Interviewer: The target is a DUF3331 domain-containing protein from Burkholderiaceae, possibly one domain of it: MQTLAPAANGMRITILESSGDRLLVRWVESGKCHFGEQRWRLGIASRSGTCALSGQYIRRGQMVYRPAERPRPPNHTAMIAPEALAQRL

The starting design is a 69-residue minibinder: DRGLRFSYGWWEKDGRVVLTVSARPRGGRRIVTAVASIPLPARRSRAYYRRKRREFLRLRREARRRLAQ

Where do they meet?

Designer: The binder's first strand pairs with the target's backbone at Lys32, His34 and Gly36. Nearby lie the target's Phe35, Glu37, Arg39 and a proline-rich loop spanning Arg70 to Pro74. All structures and binding changes here are computed predictions, with no measurement to confirm them.

Interviewer: The binder's Ile31, in a loop, rests against the target's Arg39. Before I order valine in place of Ile31, does it hurt binding?

Designer: No, it's predicted to help, and this variant becomes the current lead. Valine keeps that contact, and the binder's Arg44 gains a hydrogen bond to the target's Gly31 backbone. The local contact doesn't explain the gain.

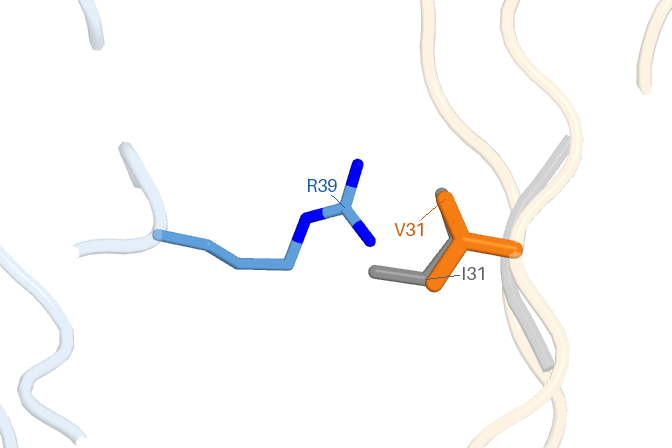
Valine in place of Ile31 beside the target's Arg39, with the old side chain gray, the new one orange and target residues blue. Here and below, any dashes link polar atoms that lie close in one sampled model; the text goes by what most predictions agree on, which may be fewer bonds.

Interviewer: The binder's first-strand Trp10 covers the target's Gly31 through His34, with a backbone hydrogen bond to His34. What does leucine in place of Trp10 do to affinity?

Designer: It sharply reduces predicted affinity, and no reliable bound arrangement emerges. Leucine probably cannot replace the broad, flat ring.

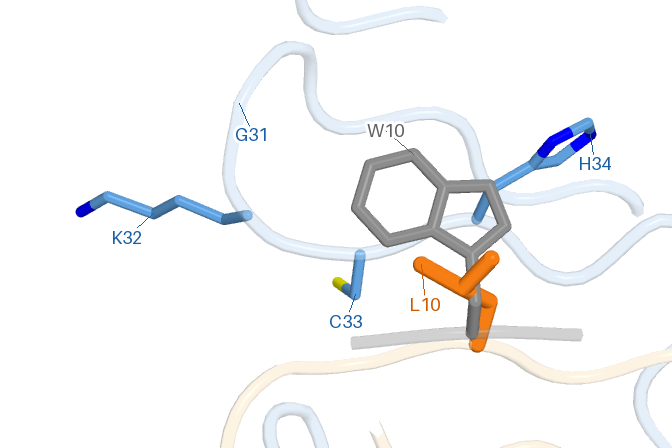
Leucine in place of Trp10, with the target's Gly31, Lys32, Cys33 and His34.

Interviewer: The binder's loop residue Arg29 sits near another positive charge, the target's Arg22. Does lysine in place of Arg29 strengthen binding?

Designer: No, predicted binding stays about the same. Lysine makes no lasting contact, which suggests the nearby charges cost little.

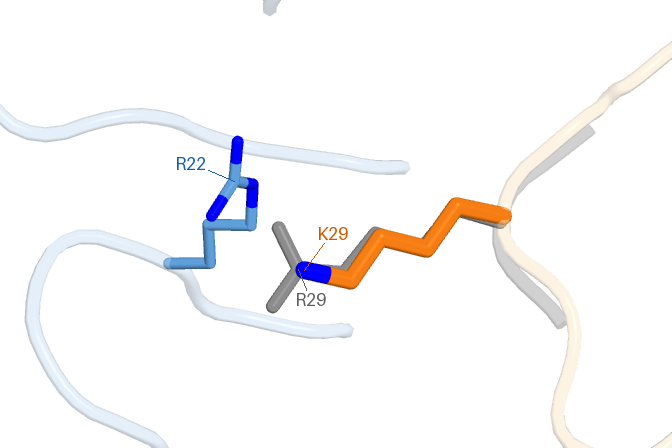
Lysine in place of Arg29, with the target's Arg22.

Interviewer: The binder's Trp11 lies against the target's Cys33, Phe35, Pro71, Pro73 and Pro74. Assume phenylalanine in place of Trp11. Does binding drop?

Designer: No, it's predicted to stay level. Phenylalanine keeps all those partners except Pro73, so a smaller aromatic ring seems sufficient for this nonpolar patch. The lead keeps tryptophan.

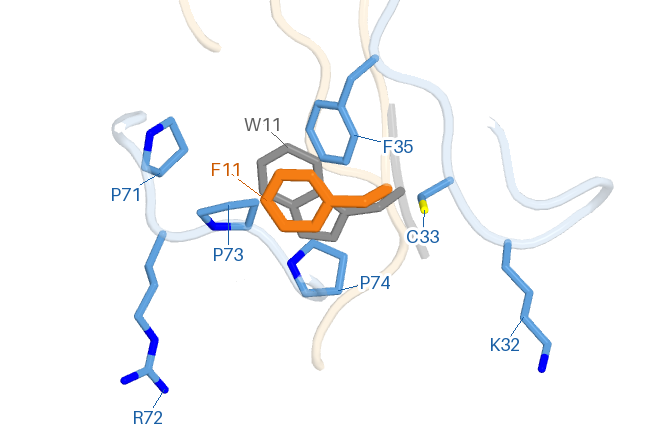
Phenylalanine in place of Trp11, with target residues including Cys33, Phe35, Pro71, Pro73 and Pro74.

Interviewer: Thr33, on the binder's third strand, grazes the target's Arg70. With phenylalanine in place of Thr33, is binding weaker or stronger?

Designer: Much weaker, by prediction. The ring reaches the target's Arg39 and Glu69, and the binder's Ser7 gains a hydrogen bond to the target's Glu37 backbone. But the binder's Glu12 and Arg44 lose their hydrogen bonds to the target, so the bulk may shift the strand pairing.

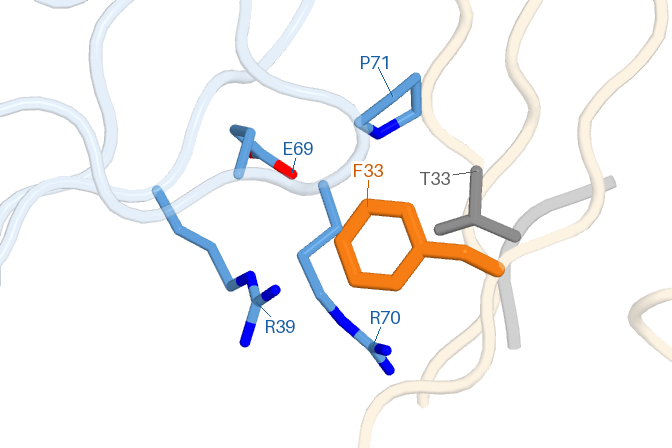
Phenylalanine in place of Thr33, with the target's Arg39, Glu69, Arg70 and Pro71.

Interviewer: Arg24, on the binder's second strand, just brushes the target's Leu24 and Glu37. Does tryptophan in place of Arg24 hurt binding?

Designer: Yes, predicted binding suffers badly. Tryptophan settles against Leu24, and the binder's Ser7 again bonds to Glu37. However, the binder's Arg5 loses its packing against Glu37, and Arg44 loses its hydrogen bond. The large ring may nudge the binder out of position.

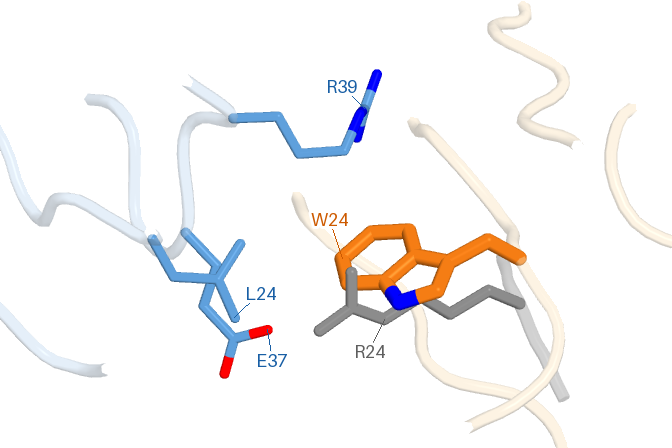
Tryptophan in place of Arg24, with the target's Leu24, Glu37 and Arg39.

Interviewer: Gly9, in the binder's first strand, hardly reaches the target's His34 and Phe35. What does alanine in place of Gly9 do to affinity?

Designer: It greatly raises predicted affinity, making this the current lead. The methyl group meets Phe35, although the binder's Arg5 loses its packing against the target's Glu37. Alanine probably fills a small gap, and it may steady the strand, being less flexible than glycine.

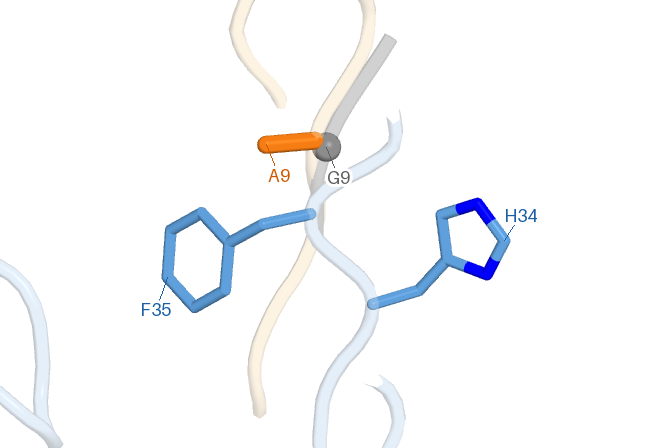
Alanine in place of Gly9, with the target's His34 and Phe35.

Interviewer: The binder's Glu12 forms a backbone hydrogen bond with the target's Lys32. Does valine in place of Glu12 strengthen binding?

Designer: Yes, it strengthens predicted binding, and we carry it forward. Valine keeps the bond and adds packing against Lys32. Its branched shape favors strands, and lysine's long hydrocarbon stem can accept a nonpolar neighbor, so both may contribute.

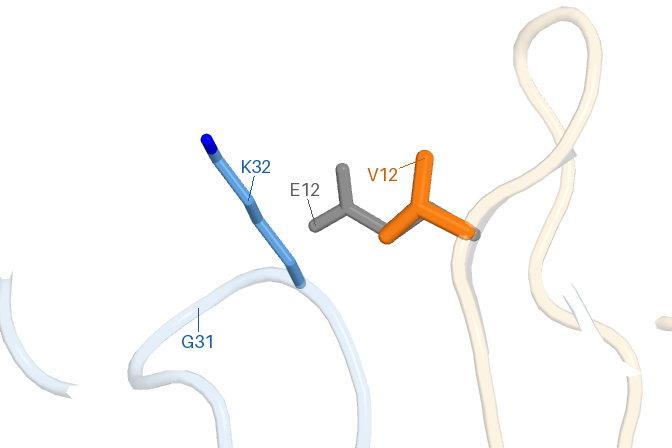
Valine in place of Glu12, with the target's Gly31 and Lys32.

Interviewer: The binder's Tyr8 pairs backbone to backbone with the target's Gly36. Assume arginine in place of Tyr8. Does binding drop?

Designer: No, it's predicted to hold steady. The hydrogen bond survives, as it needs no particular side chain.

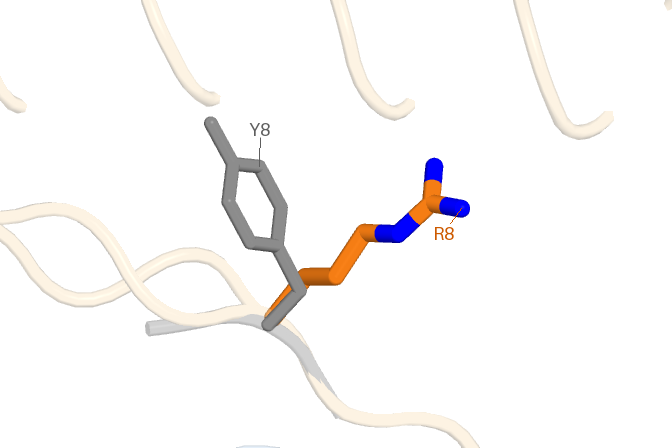
Arginine in place of Tyr8, with no target residue near enough to draw.

Interviewer: The binder's Ala9 now touches the target's Phe35. Would serine in place of Ala9 bind more weakly or more strongly than the current lead?

Designer: Far more weakly, the prediction says, and the complex has no dependable placement. Serine's hydroxyl may be buried against the nonpolar ring without a hydrogen-bonding partner.

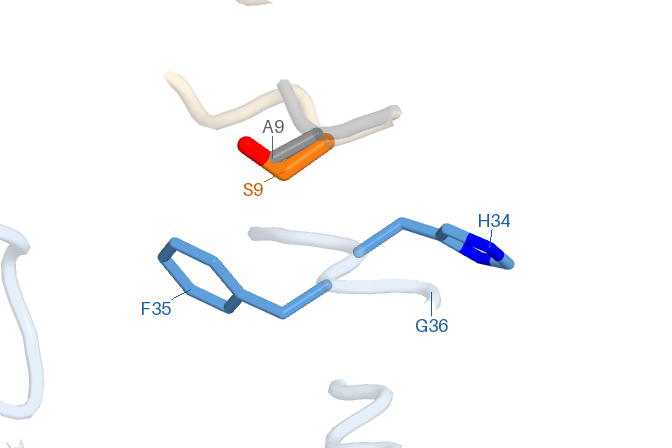
Serine in place of Ala9, laid onto the earlier design's pose, with the target's His34, Phe35 and Gly36.

Interviewer: The binder's Arg29 is still near the target's Arg22. Does leucine in place of Arg29 hurt binding?

Designer: No, it's predicted to be essentially neutral. Leucine finds no steady partner. Even removing the charge brings nothing, so this position appears peripheral.

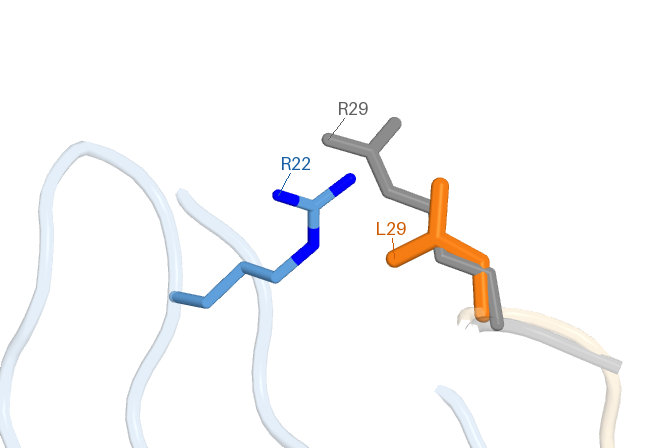
Leucine in place of Arg29, with the target's Arg22.

Interviewer: The binder's Val31 leans on the target's Arg39. What does restoring isoleucine in place of Val31 do to affinity?

Designer: It leaves predicted affinity about level, so valine stays. Isoleucine touches Arg39 too, and the binder's Arg29 is no longer close to the target's Arg22. Valine's earlier advantage doesn't recur in this lead, and the contacts don't say why.

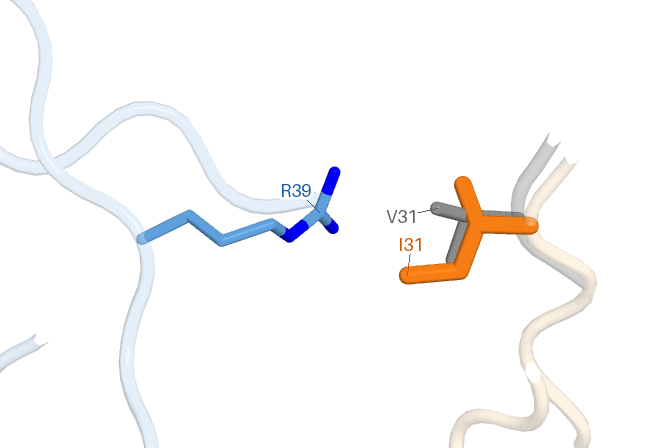
Isoleucine in place of Val31, with the target's Arg39.

Interviewer: The binder's Tyr8 still has its backbone bond to the target's Gly36. Does lysine in place of Tyr8 strengthen binding?

Designer: No, predicted binding is about unchanged. The bond persists, as with arginine, which again suggests that the backbone does the work here.

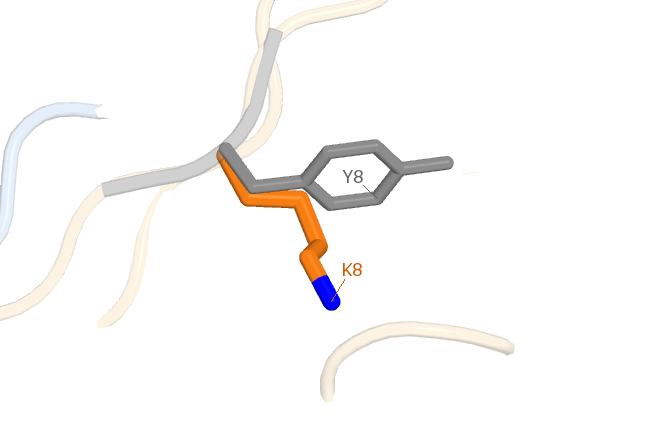
Lysine in place of Tyr8, with no target residue near enough to draw.

Interviewer: The binder's Trp10 spans the target's Gly31 through His34. Assume tyrosine in place of Trp10. Does binding drop?

Designer: Yes, it's predicted to drop. Tyrosine keeps the backbone bond and packing at His34 but loses Gly31, Lys32 and Cys33. Taken with leucine's result, that suggests the full width of tryptophan's double ring matters.

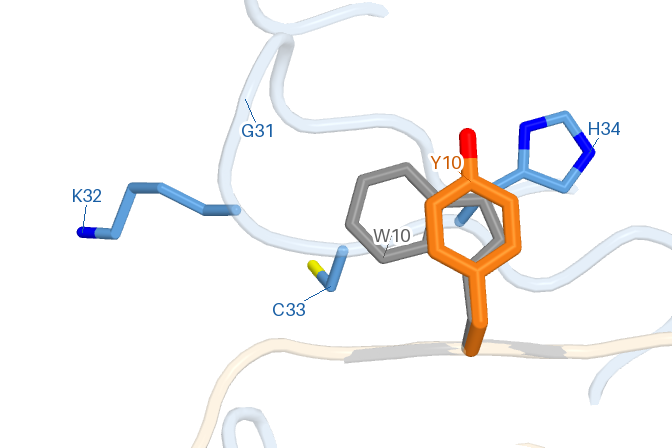
Tyrosine in place of Trp10, with the target's Gly31, Lys32, Cys33 and His34.

Interviewer: Back at the binder's Ala9, against the target's Phe35, is phenylalanine in place of Ala9 weaker or stronger?

Designer: Weaker, by prediction. The ring touches the target's Phe35, Glu37, Gln38 and Glu69, but the binder's Ser7 loses the target's Glu37 and its Trp11 loses Pro71. The binder's Arg29 also parts from the target's Arg22. The space seems to suit a methyl group, while a ring displaces neighboring contacts.

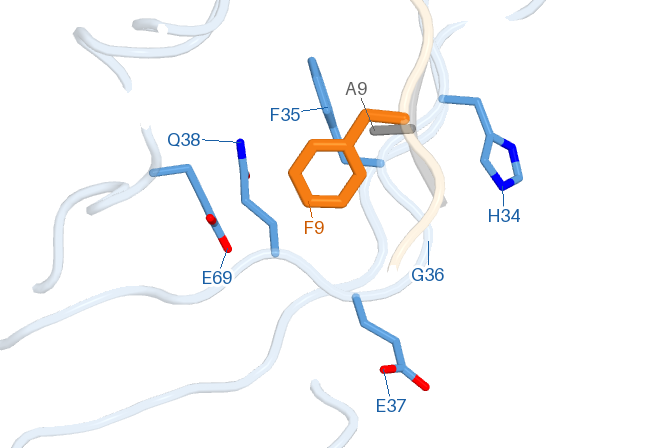
Phenylalanine in place of Ala9, with target residues including Phe35, Glu37, Gln38 and Glu69.

Interviewer: The binder's Arg24 only skims the target's Leu24 and Glu37. Does serine in place of Arg24 hurt binding?

Designer: No, the predicted effect is essentially neutral, and the lead stands. Serine makes no consistent contact. Arginine therefore seems dispensable, and tryptophan's penalty probably came from its rigid bulk.

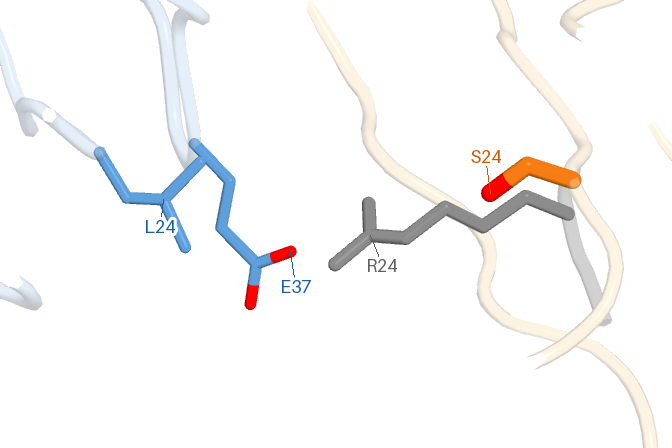
Serine in place of Arg24, with the target's Leu24 and Glu37.

Interviewer: Which design comes out best overall?

Designer: The one carrying Ala9, Val12 and Val31. It has a confidently modelled interface and is predicted to bind far better than the start: DRGLRFSYAWWVKDGRVVLTVSARPRGGRRVVTAVASIPLPARRSRAYYRRKRREFLRLRREARRRLAQ

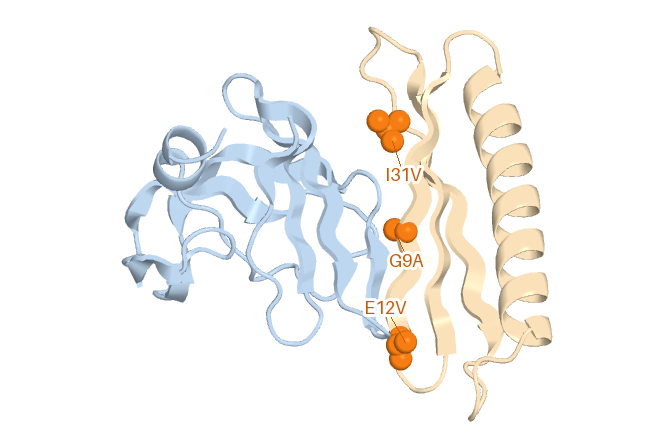
The final complex, with the target pale blue, the binder pale orange and side chains that differ from the start as orange spheres.

Interviewer: So what does this target want from a binder?

Designer: The predictions favor a strand paired with the target's Lys32, His34 and Gly36, with binder positions 9 to 12 carrying the interface. Position 9 wants alanine, small and nonpolar, against the target's Phe35. Position 10 wants tryptophan across the target's Gly31 to His34. Position 11 takes either tryptophan or phenylalanine against the proline-rich patch, and position 12 favors valine beside the target's Lys32.

The binder's Arg5 also forms salt bridges with the target's Glu17 and Glu37, though no substitution tests their value. Binder positions 8 and 29 tolerate the changes tried, and 31 accepts valine or isoleucine. The predictions argue against serine or phenylalanine at 9, smaller side chains at 10, and bulky rings at 24 or 33, where new contacts come at the expense of existing ones.